Antibody Variants Against an Archaeal Histone

The target is a histone from Archaea, with this sequence: MAELPVAAVDRIIRKAGGQRVSESAAEELAEILEEYALEIAGEATELSEHAGRKTVRDTDIRLAHTR

The starting antibody Fv, with its heavy (H:) and light (L:) chains each numbered sequentially, is: VH: QVQLVQSGAEVKKPGSSVKVSCKASGGSFRSYRFGWVRQAPGQGLEWVGSVNIVIGRTNYARKFQGRVTITADKSSNIAYMELTSLRFEDTAVYYCARVLRNERGPGVRRFLRDLDVWGQGTTVTVSS VL: QSALTQPPSASGSPGQSVTISCTGTYNDVGKKLTVSWYQQHAGKVPKLMIFENDKRPSGVPDRFSGSKSGNTASLTVSGLQAEDEADYYCSSYDVGERVTVFGGGTKLTVL

Predicted structure:
Amino acid sequence: MAELPVAAVDRIIRKAGGQRVSESAAEELAEILEEYALEIAGEATELSEHAGRKTVRDTDIRLAHTR
Amino acid sequence: QVQLVQSGAEVKKPGSSVKVSCKASGGSFRSYRFGWVRQAPGQGLEWVGSVNIVIGRTNYARKFQGRVTITADKSSNIAYMELTSLRFEDTAVYYCARVLRNERGPGVRRFLRDLDVWGQGTTVTVSS
Amino acid sequence: QSALTQPPSASGSPGQSVTISCTGTYNDVGKKLTVSWYQQHAGKVPKLMIFENDKRPSGVPDRFSGSKSGNTASLTVSGLQAEDEADYYCSSYDVGERVTVFGGGTKLTVL
């Protein structure tokens, strides 16, 4: 998955208190986060299109997330 | 190339449970969401639910809420559908299917759309 | 709650064109209907024929086409052949139920 920088994810793990971070931990978390984001964004896009809009709004994201 | 192979036919008594498996194999199979669709004899297609195999997130048709559990094992590329408290009306062919991906570009995924690869179906017969 | 309505049957002679409609049930003025179409021969698994209203997956002949007008999507089969005899289902994402929904199906007979 190319969209989330692995280095940014590594910083998140360390900020959450990770003292030792395995070589692949940041890559694994990046994959999970990107997939979650794509799923939420995918439904939010459907909600915006169904409403006749071209803009995905924060309300679409919030509704998609509340599953 | 890409194939979904389902477990064999089942005959169950009312009140029991069934668990159907669906294994993805072949090709560069990269879909992260599988859907389950059933078809009662002589009837149309009916959505049961889906699972995202990366994050475990599920989506169930309201009719099946509380009776269906859809799971996946990413390491083996197997999805499962378990239906409990079986009734005579649950007699149907149960299909698993993959959500279409844009294979020509970045991983564009449509939410709960377009089922492009289908399993062969699993006949579940509920009979006393 | 939002069922997709299809005629239960349609027919045509070889070489003719047949159009199958798919109408969203009452759901809101101005909402965008986006459908997929599946073909199912008797005893076979469904096959995706059209997605996003008018796009064909690789390997689907161009005599299968889709269109949309208002809250109605259409599948048109031109140059009708005996092998086109099958059941056809439209499908869409139901925003209210937040799941996929299928139309009731249309049995296409080639006369």

All structures and outcomes here are computed predictions, assessed at the binding interface, and none has been measured.

What does L:Val95Leu, in CDR-L3, do to the starting design?

Prediction: Predicted binding is essentially unchanged. Valine rests against the target's His50 (residues without a chain prefix belong to the target). Leucine keeps that contact, reaches Glu46 and makes a backbone hydrogen bond to Arg67, while L:Tyr93 loses its packing on Glu46. The longer side chain may simply redistribute contacts. The starting design remains the current lead.

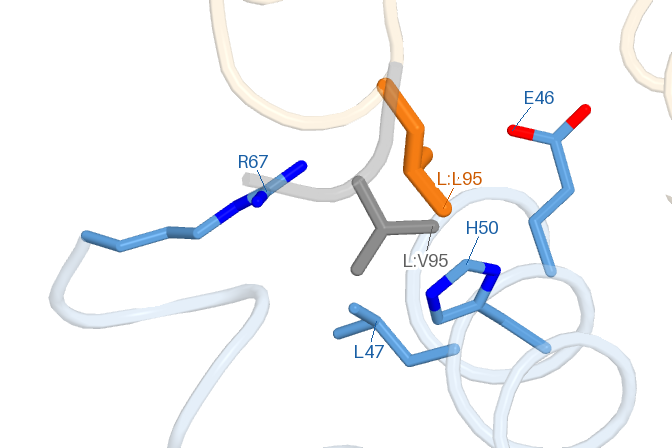
L:Val95Leu near Glu46, Leu47, His50 and Arg67, with the old side chain gray, the new one orange and target residues blue. Only one of the repeated predictions is pictured each time, with dashes for its possible hydrogen bonds; only those that persist from model to model count as bonds in the text.

How does L:Arg98Leu, also in CDR-L3, compare?

Prediction: The calculation rates it about the same. Arginine forms a salt bridge with Glu43 and hydrogen bonds involving Leu63 and Arg67, but it also brings its positive charge close to that of Arg67. Leucine keeps only the packing on Arg67. Relief from repulsion may offset the lost polar bonds. The swap is not kept.

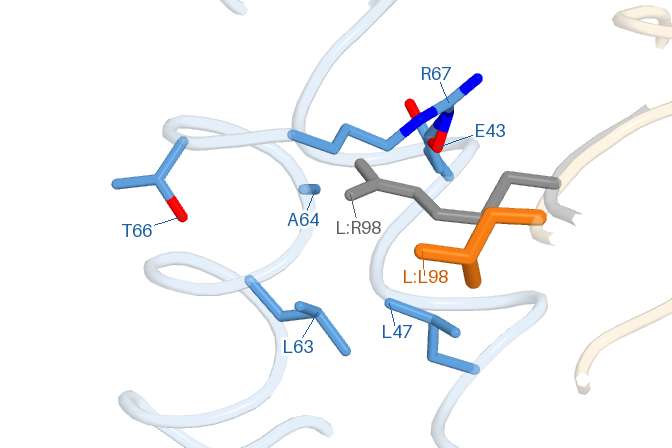
L:Arg98Leu with Glu43, Leu47, Leu63, Ala64, Thr66 and Arg67.

What happens with L:Gly96Leu in the same loop?

Prediction: This swap is predicted to improve binding. Glycine has no side chain and makes no consistent contact, whereas leucine lies against His50. Elsewhere, H:Val54 gains a contact with Ile32. Covering the histidine ring with a nonpolar group plausibly accounts for the gain. This variant becomes the current lead.

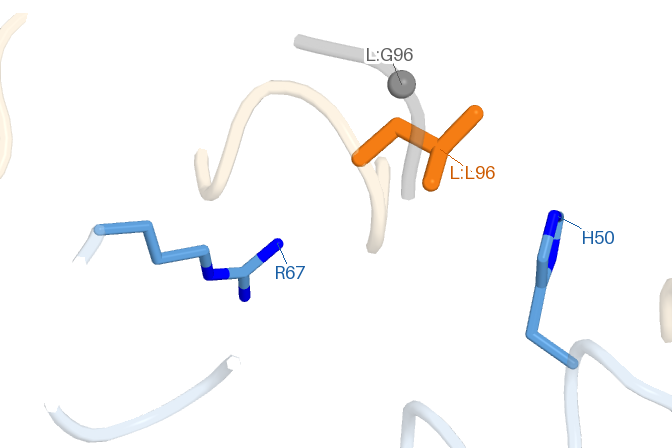
L:Gly96Leu with His50 and Arg67.

What is the effect of H:Arg109Tyr, in CDR-H3?

Prediction: It is neutral by the score. Arginine only grazes Glu49, and tyrosine only brushes Glu39 and Gly42. With neither residue firmly engaged in this setting, there seems to be little to gain or lose. The arginine stays.

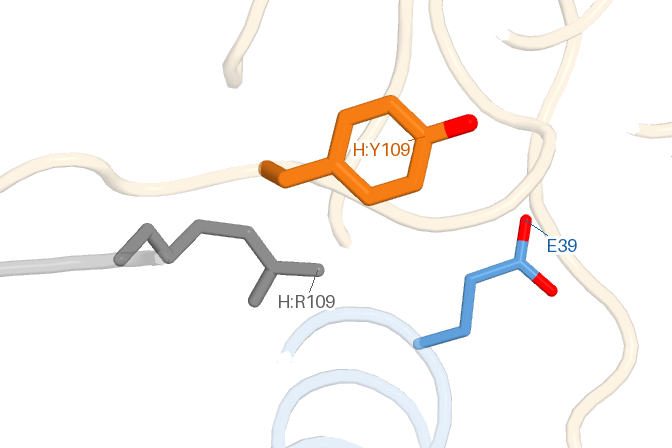
H:Arg109Tyr near Glu39, with the old binder laid onto the new pose.

How does a variant combining H:Ser31Val in CDR-H1 and L:Lys32Ala in CDR-L1 fare?

Prediction: It is superior by the score. Neither serine nor valine at H:31 makes a lasting contact. L:Lys32 makes none either, but the small alanine settles against Glu49. H:Arg109 now forms a salt bridge with Glu49, H:Val54 reaches Glu31 and H:Arg110 meets Leu38, although H:Arg57 loses a hydrogen bond to the Ala64 backbone. The loops may be seating more closely on the target's helix, but neither swap can be credited alone. Both enter the current lead.

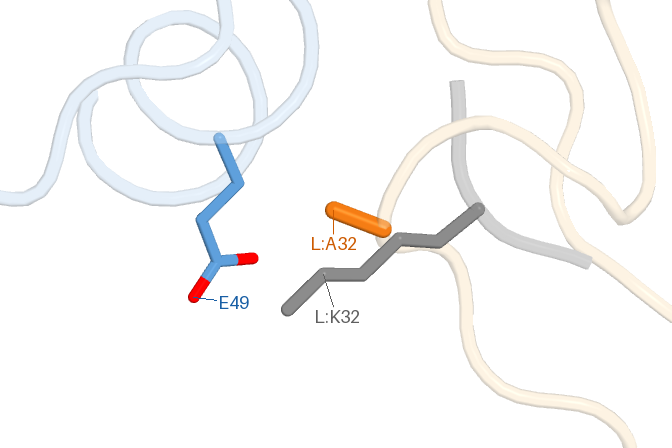
L:Lys32Ala with Glu49.

What follows from H:Arg57Leu, in CDR-H2?

Prediction: The predicted effect is negative. In the current lead, this arginine lies against Tyr36 and forms salt bridges with Glu39 and Glu43. Leucine merely touches Glu39. H:Arg113 and L:Tyr93 pick up polar bonds to Glu43, but these apparently do not make up for removing a long, charged side chain from an acidic patch. The swap is dropped.

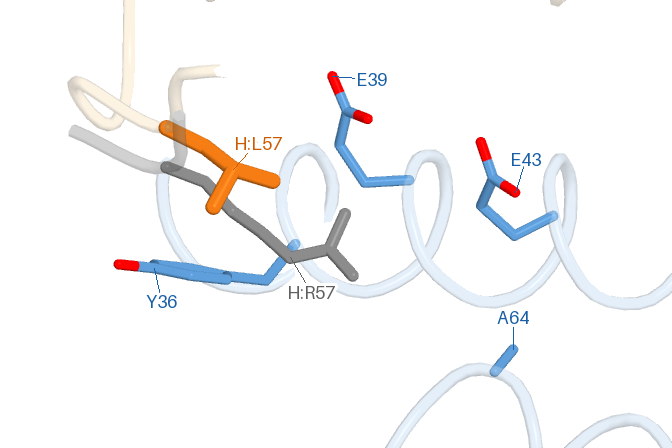
H:Arg57Leu with Tyr36, Glu39, Glu43 and Ala64.

How does the calculation treat H:Arg30Phe, in CDR-H1?

Prediction: It is strongly disfavored. Arginine pairs with Glu31 in a salt bridge, while phenylalanine finds no stable contact, and H:Arg110 also leaves Leu38. An aromatic ring cannot balance a carboxylate's charge, which likely explains the loss. The current lead stands.

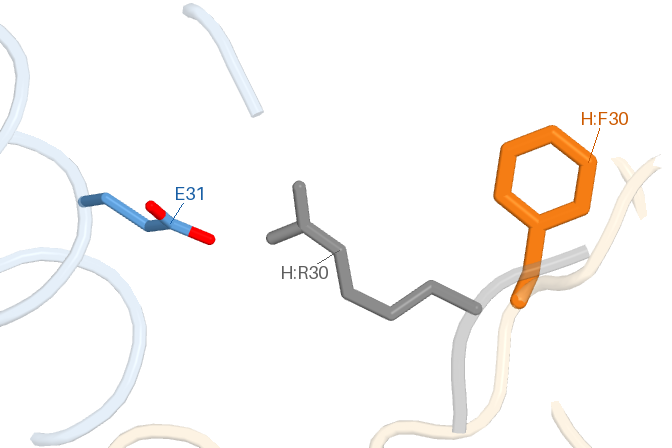
H:Arg30Phe with Glu31.

What does L:Val95Pro do in CDR-L3?

Prediction: Predicted binding is reduced. By this stage, valine contacts Glu46, Leu47 and His50, and its backbone hydrogen-bonds to Arg67. Proline retains these except for the nonpolar contact with Leu47. L:Leu96 gains a backbone bond to Arg67, and H:Arg110 loses Leu38. The poorer packing, or proline's constraint on the loop, may be responsible. Valine is retained.

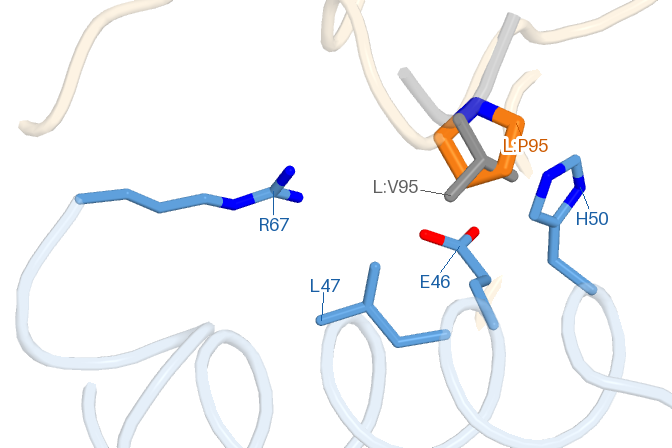
L:Val95Pro with Glu46, Leu47, His50 and Arg67.

What about H:Arg57Lys, in CDR-H2?

Prediction: The variant is inferior by the score. Lysine keeps the positive charge, yet like leucine it only rests on Glu39, without the salt bridges or the Tyr36 contact. H:Leu112 and L:Tyr93 engage Glu43, while H:Phe111 comes away from Glu39 and Gly42. Both swaps at H:57 suggest that the site needs arginine's reach and broad guanidinium group, beyond charge alone. The current lead is unchanged.

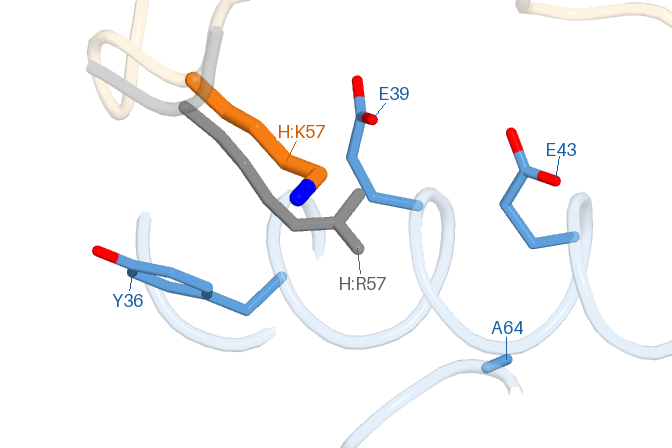
H:Arg57Lys with Tyr36, Glu39, Glu43 and Ala64.

How does H:Ile55Phe, in CDR-H2, perform?

Prediction: It is predicted to impair binding greatly. Isoleucine nestles among Ile32, Glu35, Tyr36 and Glu39. Phenylalanine loses Ile32 and keeps the rest, and H:Arg57 regains its bond to the Ala64 backbone. This modest change in contacts does not explain so large a drop, though a flat ring may fit the site poorly. The swap is discarded.

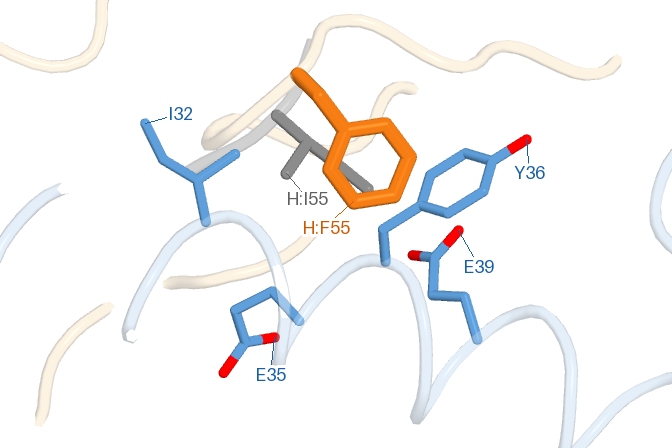
H:Ile55Phe with Ile32, Glu35, Tyr36 and Glu39.

What is the result of H:Arg33Met, in CDR-H1?

Prediction: The predicted effect is strongly negative. Arginine forms a salt bridge with Glu39, which the long but uncharged methionine hardly reaches. H:Ile55 also loses Ile32, and H:Arg57 loses its bridge to Glu43, which turns to H:Arg113 and L:Tyr93. The original charge pair may therefore help position the neighboring CDR-H2 loop. The arginine stays.

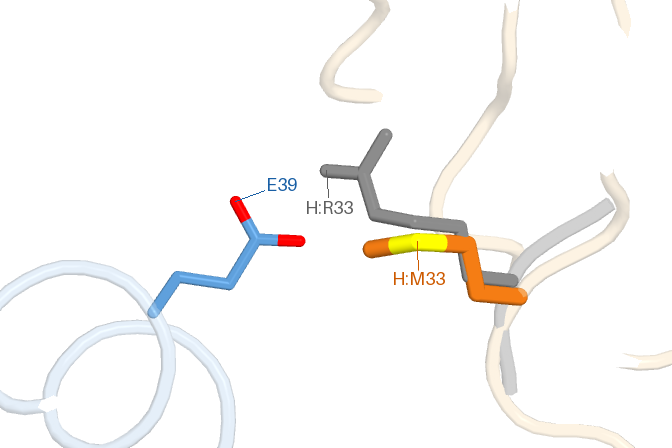
H:Arg33Met with Glu39.

How does H:Ile55Leu compare with the current lead?

Prediction: The calculation disfavors it. Leucine touches the same residues as isoleucine, namely Ile32, Glu35, Tyr36 and Glu39, and the only loss is H:Arg110's contact with Leu38. The contacts offer little explanation. Taken with phenylalanine, the result suggests that isoleucine's shape, branched next to the backbone, matters as well as its hydrophobicity. Isoleucine is retained.

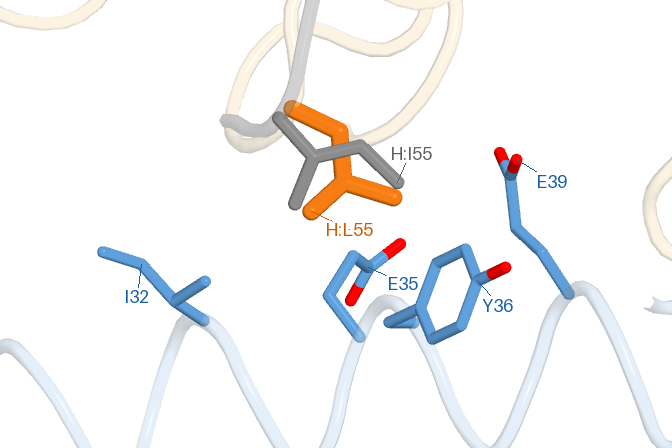
H:Ile55Leu with Ile32, Glu35, Tyr36 and Glu39.

What happens when H:Val54Tyr in CDR-H2 is combined with L:Val95Tyr in CDR-L3?

Prediction: The variant is far inferior by the score. In the current lead, H:Val54 sits against Glu31, Ile32 and Glu35, and L:Val95 against Glu46, Leu47 and His50. The variant cannot be placed reliably on the target, so its contacts are unknown. Bulky rings could crowd either site, but the effects cannot be separated. Neither swap is kept.

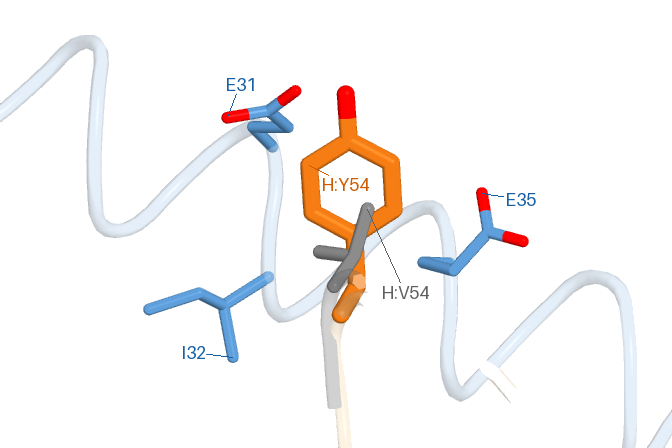
H:Val54Tyr near Glu31, Ile32 and Glu35, with the variant laid onto the earlier design's pose.

What comes of pairing H:Arg113Lys in CDR-H3 with L:Val95Asp in CDR-L3?

Prediction: Predicted binding is sharply reduced. H:Arg113 packs against Glu46 and forms a salt bridge with it, and L:Val95 touches that same glutamate. The model finds no dependable arrangement for this variant. Aspartate might repel Glu46 and suit Leu47 poorly, or lysine might fail to reproduce the bridge, so neither can be blamed alone. The current lead stands.

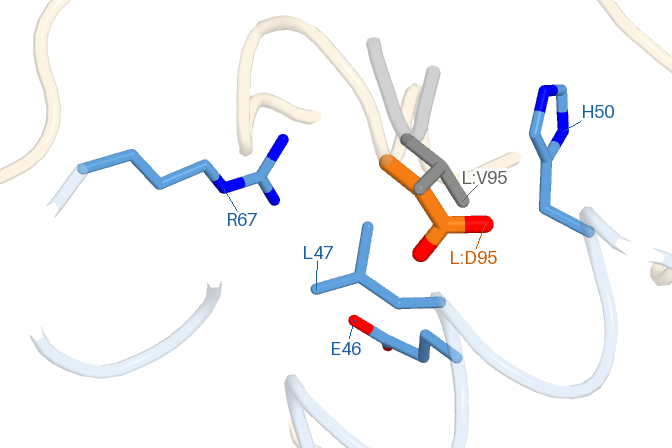
L:Val95Asp near Glu46, Leu47, His50 and Arg67, with the variant laid onto the earlier design's pose.

What does H:Arg101Leu do in CDR-H3?

Prediction: It is predicted to impair binding. Arginine forms a salt bridge with Glu35 and leans on Leu38, while leucine holds no persistent contact. H:Arg109 also loses its bridge to Glu49, and L:Val95 leaves His50. Removing this charge pair seems to loosen other parts of the interface. The swap is dropped.

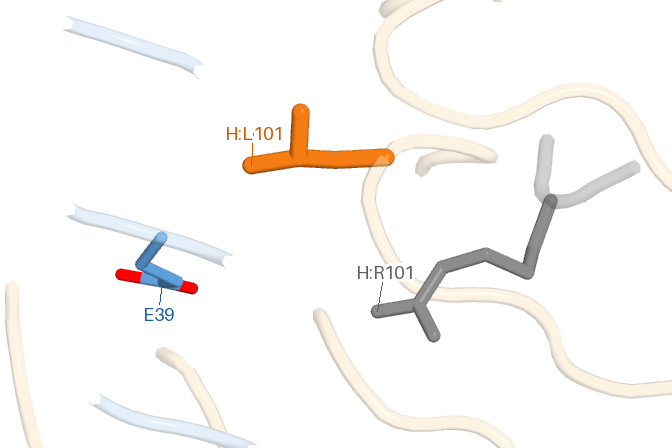
H:Arg101Leu near Glu39, with the old binder laid onto the new pose.

The best design overall carries L:Gly96Leu, H:Ser31Val and L:Lys32Ala. It is far superior to the start by the score, and its interface is predicted with moderate confidence. Its sequence is: VH: QVQLVQSGAEVKKPGSSVKVSCKASGGSFRVYRFGWVRQAPGQGLEWVGSVNIVIGRTNYARKFQGRVTITADKSSNIAYMELTSLRFEDTAVYYCARVLRNERGPGVRRFLRDLDVWGQGTTVTVSS VL: QSALTQPPSASGSPGQSVTISCTGTYNDVGKALTVSWYQQHAGKVPKLMIFENDKRPSGVPDRFSGSKSGNTASLTVSGLQAEDEADYYCSSYDVLERVTVFGGGTKLTVL

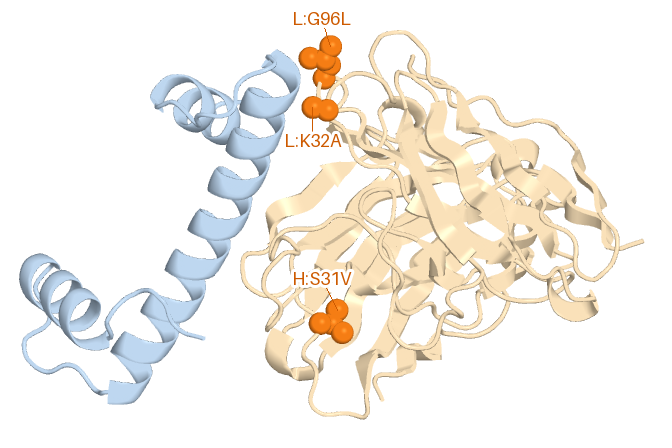
The final complex, with the target pale blue, the binder pale orange and the side chains that differ from the start as orange spheres.

What does this target want from a binder? The predictions favor arginines facing its row of helical glutamates: H:Arg30 at Glu31, H:Arg33 at Glu39, H:Arg57 at Glu39 and Glu43, and H:Arg101 at Glu35. H:Arg113 at Glu46 fits the pattern but is never tested alone. H:Asn52, H:Lys74 and H:Phe111 add hydrogen bonds, salt bridges and packing, respectively, and are untested. Not every arginine appears essential, since L:Arg98, beside the like-charged Arg67, and H:Arg109, before it bridges to Glu49, can each be replaced with little predicted effect.

Among the charge pairs, the predictions favor well-fitted aliphatic side chains: isoleucine at H:55 against Ile32 and Tyr36, valine at L:95 (or leucine, in the starting design), and leucine at L:96 against His50. Valine at H:31 and alanine at L:32 are favored as a pair.

They disfavor uncharged residues at H:30, H:33, H:57 and H:101, lysine at H:57, phenylalanine or leucine at H:55, and proline at L:95. The combinations of H:Val54Tyr with L:Val95Tyr and of H:Arg113Lys with L:Val95Asp are also predicted to be best avoided.